Interviewer: A methionine, with a phenylalanine right beside it, marks a hydrophobic site on the ribosome maturation factor RimM from the Bacteroidota/Chlorobiota group. Facing it is a helical minibinder of 74 residues.

The target sequence is: MEFLFLGTIVGTKGLNGTLKVEPETNVSIKENAIVKIGFSLRYSEEYTIEKYKTTHSGYNHLKLVGINSIDEAKALIEKGVFVHEKFVEDIEKDDSYQILSDYEVIDASSNSRVGTCIGKVENPGNDLILVKTPKGEFFIPLVDMFVKFIDNKGKKIFVNLISGLLE

The starting binder is: QRRRRRLTRREYKLLLRSAARALFESSEAGDISREMAEFLIQILDNALGILGESGEFSPEEVRARRRRYYRVLQ

A model of the two together, with the target as the first chain:
């Protein structure tokens, strides 16, 4: 018996009970799939999916049979979504393993070197880079607000730092 | 055969700690936008959900931590 963790319910969309899910993996789910929703697989309740739609916003939209109002949807916020693997379409393997390894990480505002990228790692909703610094290892989200640009010729990653990010 | 590089349980704990530190310190320092705060909270929610599934945190701890994260937006 294998359940796949799809992601976490983080909010609502509109007024009809549609949920915003921050996905761990972007997979297609068969129609009328059965899911368990709870803080863990052990502490979960069963629901039937009406619709599960991937988006380009970093959130997927989930409509459940029987959840038809914003109040009902809000009761599910913070809970995880688990689906039996039999309802999952095949997942394409990601080719990004070890991408960006050994790139220099540069503070975009000061142009100072802050560390070395160990590599790109997968995280629900967005990829991360793992950066080794003299203070330790830290994650930086691989999105435009934190990674300003990547110079592949020079093997440099320019990042936007905020207080507490690389402490 | 290639394998996708995913976070280990130790790495999820590191992500949770570091993202929370970034969220709270940058909010106090005033160098975070609402968009950045919302994004960090999404990362925190995901890590917390995974760690909650593994038994690292009780449901009560998960709820308490989520309330603290979202309070930054208020």
């Amino acid at each position: 018996m294998e359940f796949l963790f799809l992601g976490t319910i983080v909010g609502t969309k509109g007024l009809n009970g549609t949920l915003k899910v921050e996905p761990e993996t972007n997979v297609s789910i068969k129609e009328n799939a059965i899911v368990k929703i709870g803080f863990s697989l052990r502490y979960s309740e069963e629901y039937t999916i009406e619709k599960y739609k991937t988006t380009h916003s970093g959130y997927n939209h989930l409509k459940l049979v029987g959840i038809n109002s914003i109040d009902e949807a809000k009761a599910l916020i913070e809970k995880g979504v688990f689906v039996h693997e039999k309802f999952v379409e095949d997942i394409e393997k990601d080719d990004s393993y070890q991408i960006l390894s050994d790139y220099e990480v540069i503070d975009a505002s000061s142009n100072s070197r802050v560390g070395t990228c160990i590599g790109k790692v997968e995280n629900p909703g967005n990829d991360l880079i793992l950066v080794k610094t003299p203070k330790g290892e830290f994650f930086i989200p691989l999105v435009d607000m934190f990674v300003k640009f990547i110079d592949n010729k020079g093997k440099k990653i320019f990042v936007n730092l905020i207080s507490g990010l690389l402490e | 055969q290639r394998r996708r590089r995913r976070l280990t349980r130790r790495e999820y704990k590191l992500l949770l700690r570091s993202a929370a530190r970034a969220l709270f310190e940058s909010s106090e320092a005033g160098d975070i936008s609402r968009e950045m705060a919302e994004f960090l909270i999404q990362i925190l929610d995901n890590a917390l959900g995974i760690l909650g599934e593994s038994g690292e945190f009780s449901p009560e701890e998960v709820r308490a931590r989520r309330r603290r994260y979202y309070r930054v937006l208020q």

What are the comparisons based on?

Designer: Every structure and every effect on binding here comes from computation, not measurement. Each design is compared with the parent sequence, the best one so far.

Interviewer: In the binder's second helix, Phe39 rests against target Asn126, Pro141, Val143, Met145 and Phe146. What does Phe39Val do?

Designer: Predicted affinity increases, and Val39 enters the parent sequence. Valine keeps all those contacts except Asn126, and the binder shifts. The smaller side chain may let the helix settle more comfortably on this hydrophobic patch.

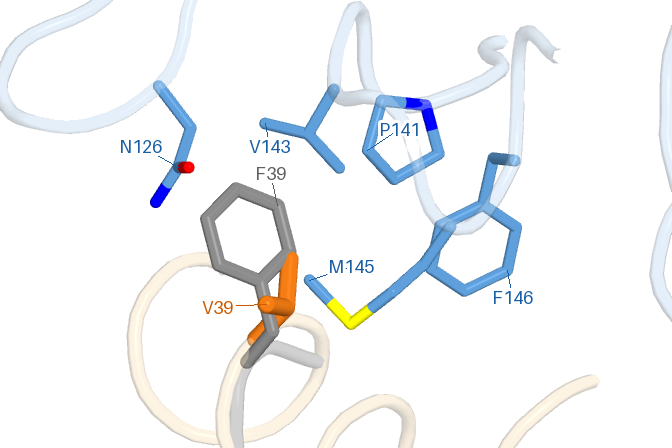
Phe39Val, with the old side chain gray, the new one orange, and target residues including Pro141, Met145 and Phe146 blue. Dashes in these pictures mark polar contacts in a single prediction; a bond that most other predictions lack is treated as absent in the text.

Interviewer: What about Glu11Asp + Tyr12Phe + Leu40Lys? In the first helix, Glu11 grazes target Phe139 and Tyr12 grazes target Asn123 and Pro124. Leu40, in the second, sits against target Phe146.

Designer: This design scores far below the parent sequence, with no reliable placement on the target. Burying a lysine's charge beside Phe146 is a plausible cause, but the replacements are not separated.

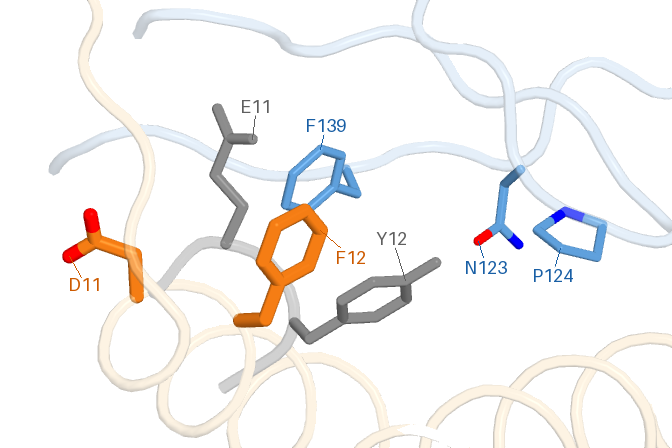
Tyr12Phe and Glu11Asp, laid onto the earlier pose beside target Asn123, Pro124 and Phe139.

Interviewer: Met36, in the second helix, touches target Met145, Phe146 and Ile162. How does Met36Gln fare?

Designer: It scores about level, so the parent sequence stays. Glutamine loses Ile162 but keeps the other contacts and hydrogen-bonds to the Met145 backbone in a shifted pose. The new bond may offset the lost packing.

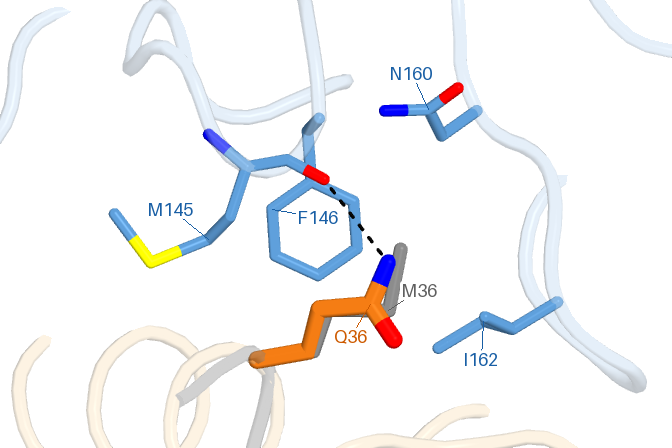
Met36Gln with target Met145, Phe146, Asn160 and Ile162.

Interviewer: And Ser18Pro, where the first-helix serine only brushes target Gly164?

Designer: Predicted affinity decreases, and serine stays. Proline meets target Phe138, but binder Leu15 loses target Leu128 and binder Ile43 loses target Asn126. Proline cannot donate a backbone hydrogen bond, so it probably distorts the helix.

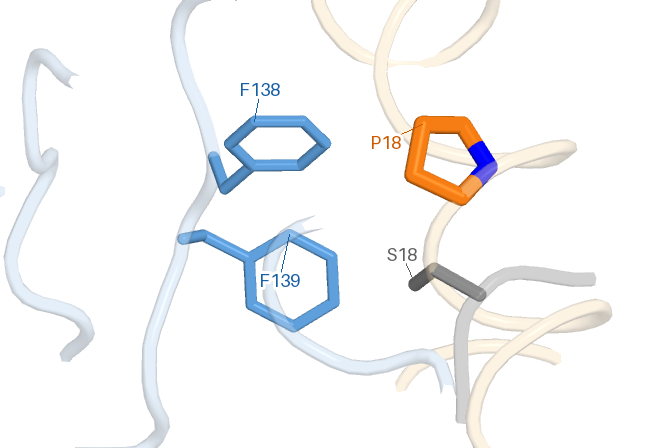
Ser18Pro beside target Phe138 and Phe139.

Interviewer: Early in that helix, Arg4 skims target Lys120, Glu122 and Leu130. What happens with Arg4Tyr?

Designer: Predicted affinity is essentially unchanged, and the replacement is dropped. Tyrosine finds target Ile99, apparently trading one peripheral contact for another.

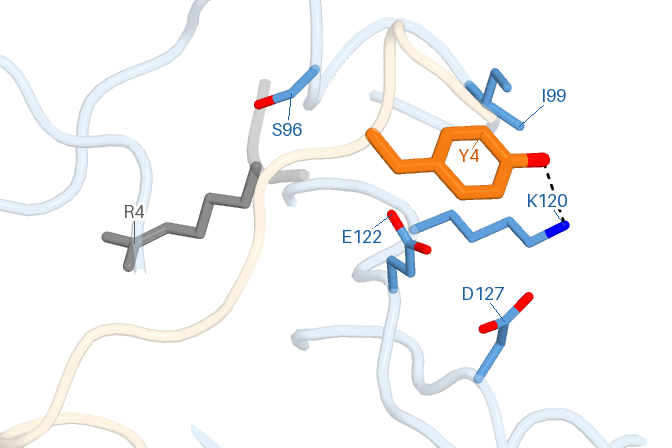
Arg4Tyr with target residues including Ile99, Lys120 and Glu122.

Interviewer: Take Arg6Ser + Ile32Leu. Arg6 just reaches target Glu122, while Ile32, in the loop after the first helix, leans on target Ile162.

Designer: The design roughly ties with the parent sequence, which stays. In a shifted pose, serine grazes target Val121 and Glu122, and leucine only brushes Ile162. Neither original side chain seems indispensable.

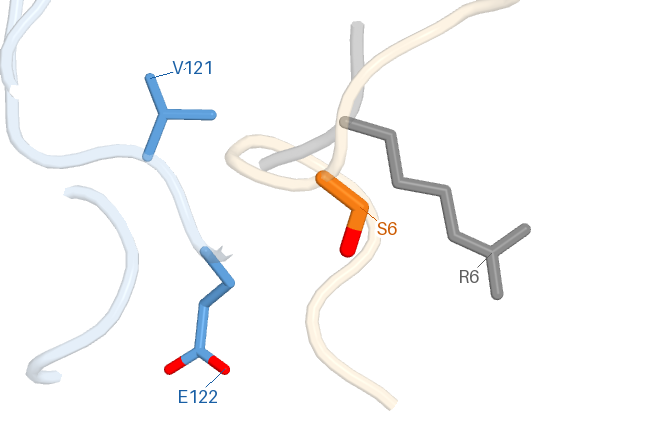
Arg6Ser near target Val121 and Glu122.

Interviewer: What of Arg5Pro + Met36Gln? Arg5 has a backbone hydrogen bond and a salt bridge to target Glu122, and Met36 lies on target Met145, Phe146 and Ile162.

Designer: Predicted affinity holds about steady, and neither is kept. Proline gives up Glu122 and skims target Asn26, while glutamine again bonds to the Met145 backbone. The links to Glu122 evidently matter little.

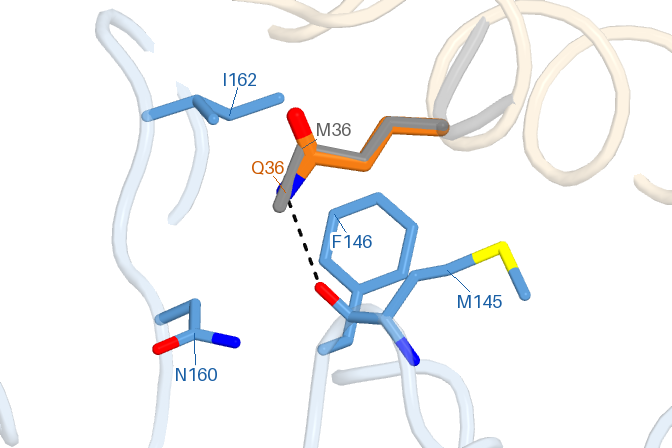
The Met36Gln replacement of this pair, with target Met145, Phe146, Asn160 and Ile162.

Interviewer: How about Glu25Met + Ile43Leu? Glu25, late in the first helix, lies along target Ser163 and Gly164. Ile43, in the second, contacts target Asn126 and Pro141.

Designer: It scores about the same, leaving the parent sequence in place. Methionine covers the same residues as glutamate, and leucine touches target Leu128 and Pro141. Packing at position 25 seems not to require an acid.

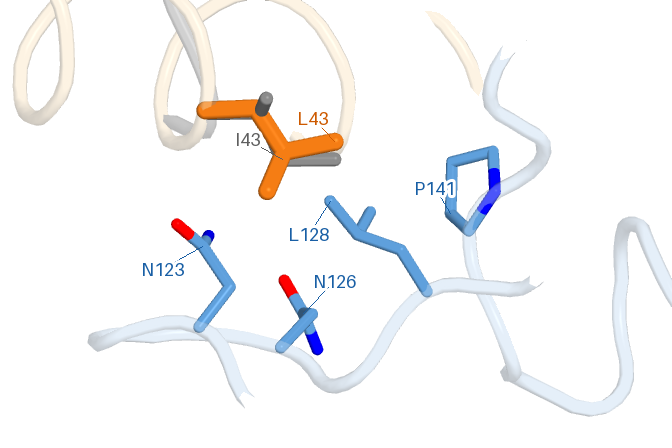
Ile43Leu among target Asn123, Asn126, Leu128 and Pro141.

Interviewer: Consider Arg5Lys + Asp31Tyr + Ile32Val. Arg5 pairs with target Glu122, both loop residues touch target Ile162, and Asp31 hydrogen-bonds to the backbone and side chain of target Ser163.

Designer: Predicted affinity decreases sharply, so the design is discarded. Lysine hardly reaches Glu122, neither loop residue keeps a stable contact, and binder Ser26 loses Ile162 and Ser163. Since position 5 tolerates even proline, the loop replacements are the likelier cause.

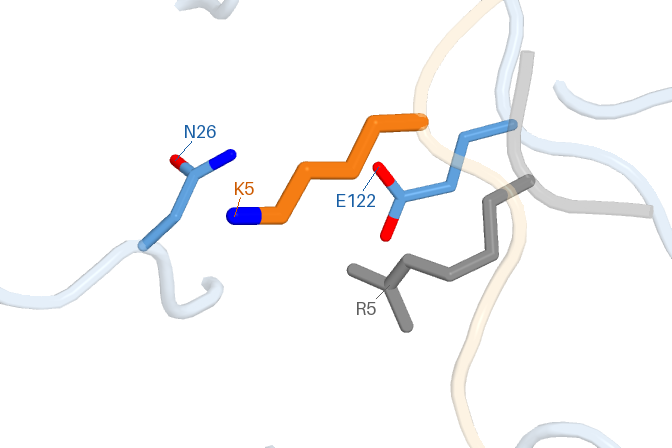
Arg5Lys with target Asn26 and Glu122.

Interviewer: And Gln1Asn + Arg3Gln + Met36Leu? Gln1 has no stable partner, Arg3 grazes target Ile91 and Asp94, and Met36 meets target Met145, Phe146 and Ile162.

Designer: That scores far below the parent sequence. Asn1 remains free, Gln3 touches target Asp95 and Ser96, and leucine keeps methionine's partners. The pose shifts, however: binder Glu25 leaves target Ser163 and Gly164, and binder Ser26 leaves Ile162. Those losses may matter, but the contacts don't show which replacement causes them.

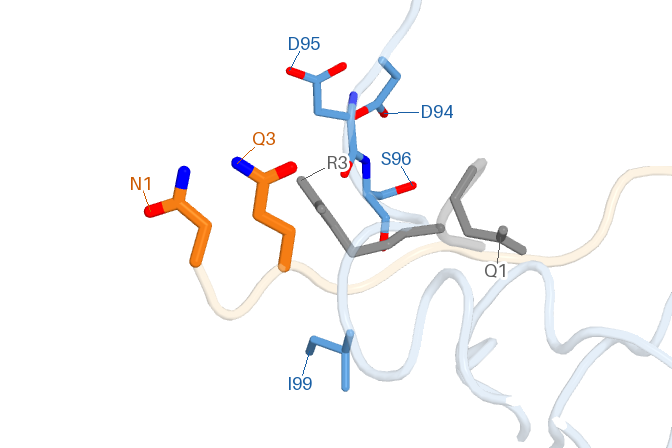
Arg3Gln and Gln1Asn with target Asp94, Asp95, Ser96 and Ile99.

Interviewer: What comes of Arg21Gln + Ser26Val + Glu35Leu? On the target, Arg21 contacts Glu167, Ser26 contacts Ile162 and Ser163, and second-helix Glu35 contacts Met145.

Designer: Predicted affinity decreases greatly, and none is carried forward. No dependable pose emerges to explain it. Branched valine might crowd the space serine occupies, but that is a guess.

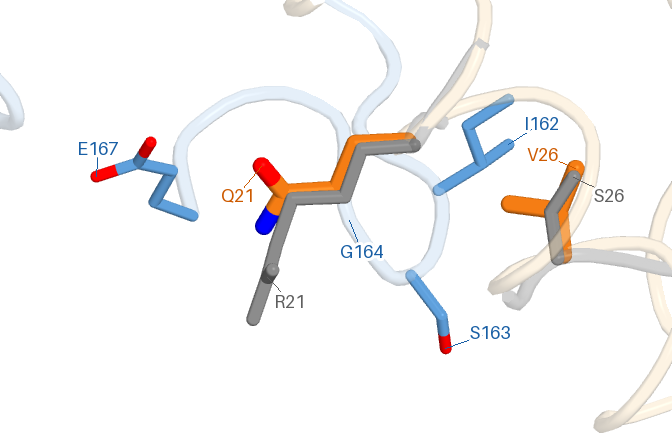
Ser26Val and Arg21Gln, laid onto the earlier pose beside target Ile162, Ser163, Gly164 and Glu167.

Interviewer: How does Gln42Arg + Gly52Leu + Arg63Gln compare? Gln42 brushes target Asn126, while the others, in the second and third helices, have no lasting target contact.

Designer: It is about even with the parent sequence, which stands. Arginine also only brushes Asn126, and the other two stay off the interface, which probably explains the indifference.

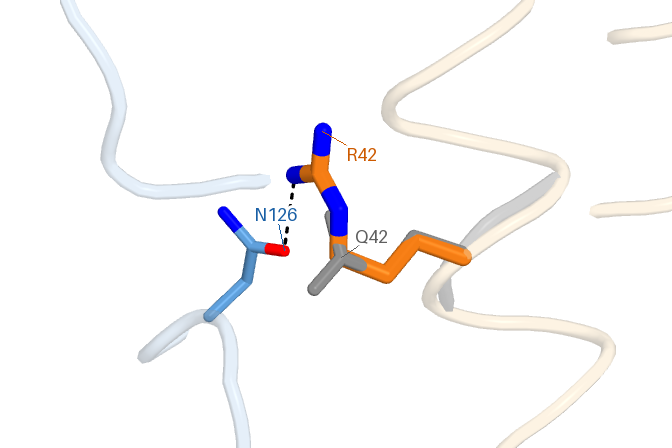
Gln42Arg beside target Asn126.

Interviewer: What about Ser18Asn + Glu25Lys? Ser18 skims target Gly164, and Glu25 lies on target Ser163 and Gly164.

Designer: This design scores above the parent sequence and takes its place. The pose shifts, with asparagine against target Phe138 and hydrogen-bonded to the backbone of target Phe139. Lysine keeps glutamate's packing and adds a salt bridge to target Glu167. Asparagine seems to reach the strand without proline's cost to the helix, and a positive charge suits Glu167, though either or both could supply the gain.

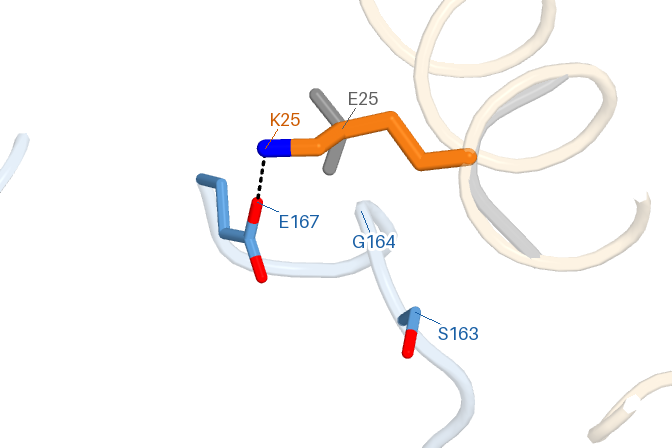
Glu25Lys with target Ser163, Gly164 and Glu167.

Interviewer: Take Arg3Leu + Glu11Lys + Leu14Lys, all in the first helix. Arg3 now grazes target Gln98, Glu11 grazes target Phe139, and Leu14 rests on that same ring.

Designer: Predicted affinity increases, and all three join the parent sequence. Leu3 meets target Leu4, while Lys11 makes only light contacts. Lys14 keeps Phe139 and forms salt bridges with target Asp90 and Glu137, despite target Lys30 nearby. The pose shifts too, and binder Arg10 bonds to the backbone of target Glu85 and Val88. Lysine plausibly fits because its hydrocarbon stem covers the ring while its tip reaches the acids, but no replacement is isolated here.

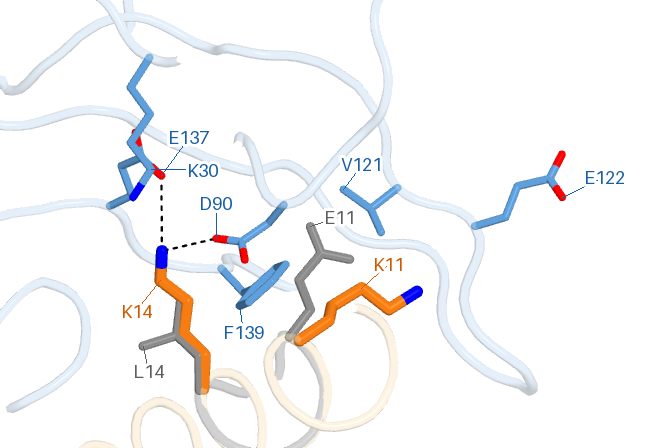
Leu14Lys and Glu11Lys with target residues including Lys30, Asp90, Glu137 and Phe139.

Interviewer: Ala29, at the end of the first helix, lightly touches target Ser163. What does Ala29Leu do?

Designer: Predicted affinity hardly moves, so alanine stays. Leucine touches Ser163 just as lightly, suggesting that the extra bulk has nothing to fill.

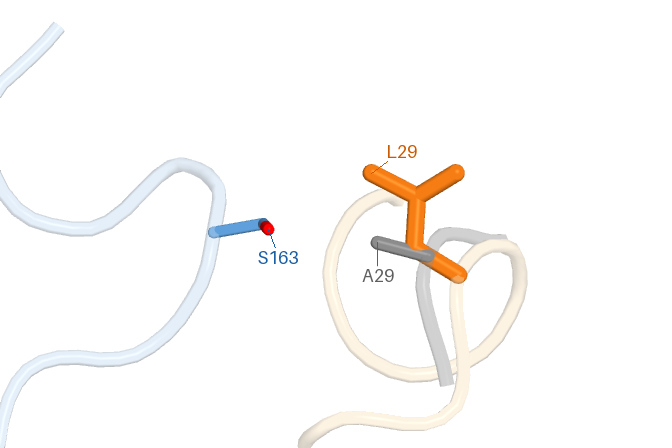
Ala29Leu beside target Ser163.

Interviewer: And Leu15Asp + Arg21Asn? Leu15 sits against target Leu128 and Phe139, while Arg21 lies along target Glu167 and bonds to its backbone.

Designer: The pair scores below the parent sequence and is dropped. Asparagine bonds to the backbone of target Gly164 and Glu167, but aspartate loses Leu128, and binder Lys14 loses target Glu137 and Phe139. An acid on a hydrophobic patch is the likelier culprit, though both may contribute.

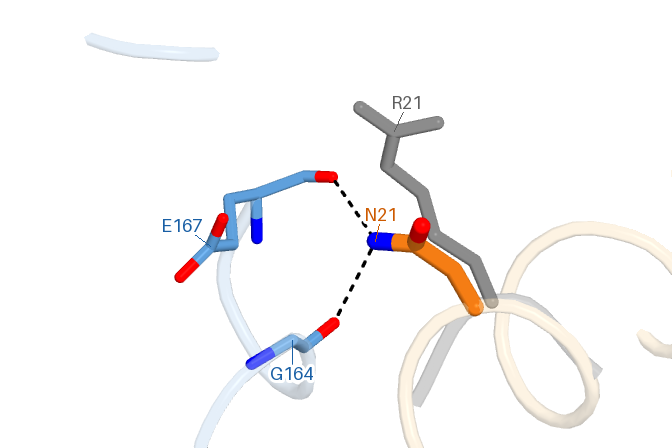
Arg21Asn with target Gly164 and Glu167.

Interviewer: What happens with Arg4Tyr + Ala22Tyr + Lys25Asn? Arg4 now pairs with target Glu92, Ala22 touches target Leu165, and Lys25 lies on target Ser163 and Gly164 while pairing with Glu167.

Designer: Predicted affinity decreases steeply, and the parent sequence stays. Tyr4 has no stable partner and Asn25 keeps only Gly164, so both salt bridges disappear. Tyr22 spreads over target Phe146 and Ile162 through Leu165, while binder Asp31 loses its packing on Ile162 and Ser163. The large ring may displace the loop, though the lost charges could also be responsible.

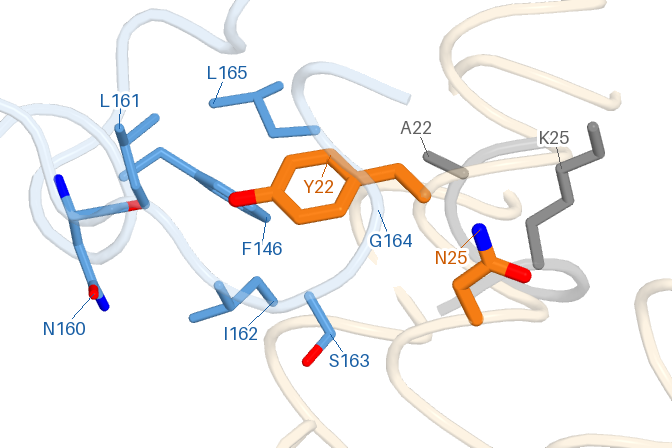
Ala22Tyr and Lys25Asn with target Phe146 and Asn160 through Leu165.

Interviewer: Gln42, in the second helix, now hydrogen-bonds to target Asn126. How does Gln42Thr fare?

Designer: It scores about level and is not adopted. The shorter threonine only grazes Asn126, so that hydrogen bond appears to add little.

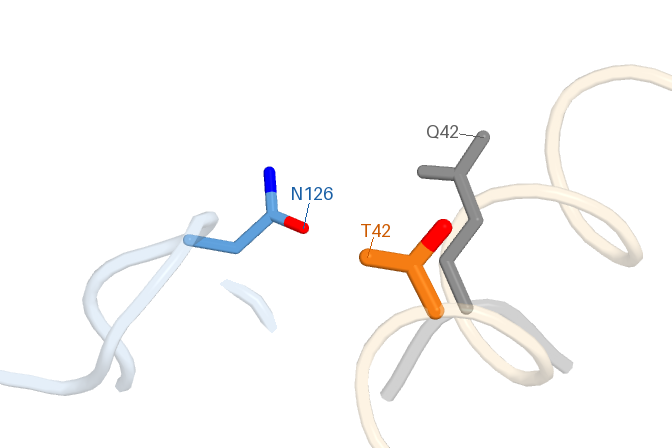
Gln42Thr beside target Asn126.

Interviewer: Which design is best overall?

Designer: The one carrying Arg3Leu + Glu11Lys + Leu14Lys + Ser18Asn + Glu25Lys + Phe39Val. It scores far above the starting binder, and its interface is predicted with confidence.

Its sequence is: QRLRRRLTRRKYKKLLRNAARALFKSSEAGDISREMAEVLIQILDNALGILGESGEFSPEEVRARRRRYYRVLQ

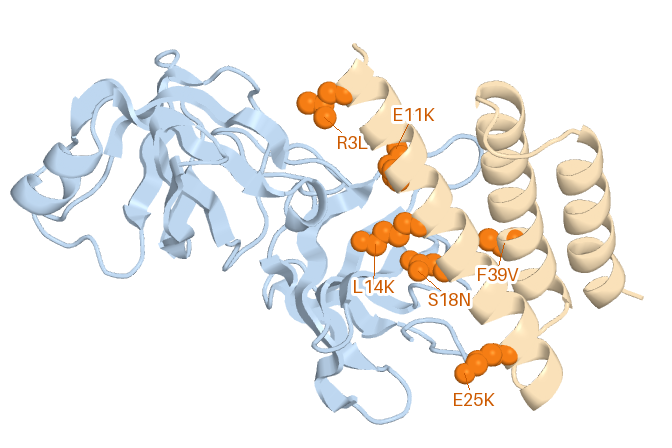
The whole final complex, with the target pale blue, the binder pale orange, and side chains that differ from the start as orange spheres.

Interviewer: So what does this target want from a binder?

Designer: The predictions favor a hydrophobic center with polar and positive residues around it. In the second helix, valine is preferred to phenylalanine at 39, and with Met36, Leu40 and Ile43 it covers target Pro141, Met145 and Phe146. Glutamine is tolerated at 36. In the first helix, Leu15 covers target Leu128 and Phe139.

Around that center, the favored designs have lysine at 14 for target Asp90 and Glu137, lysine at 25 for target Glu167, and asparagine at 18 for the backbone of target Phe139. They keep small residues at 22 and 26, and aspartate at 31 to hydrogen-bond with target Ser163.

The predictions argue against proline at 18. Less certainly, because these replacements come in groups, they also disfavor charges at 15 or 40 and added bulk at 22, 26 or 31.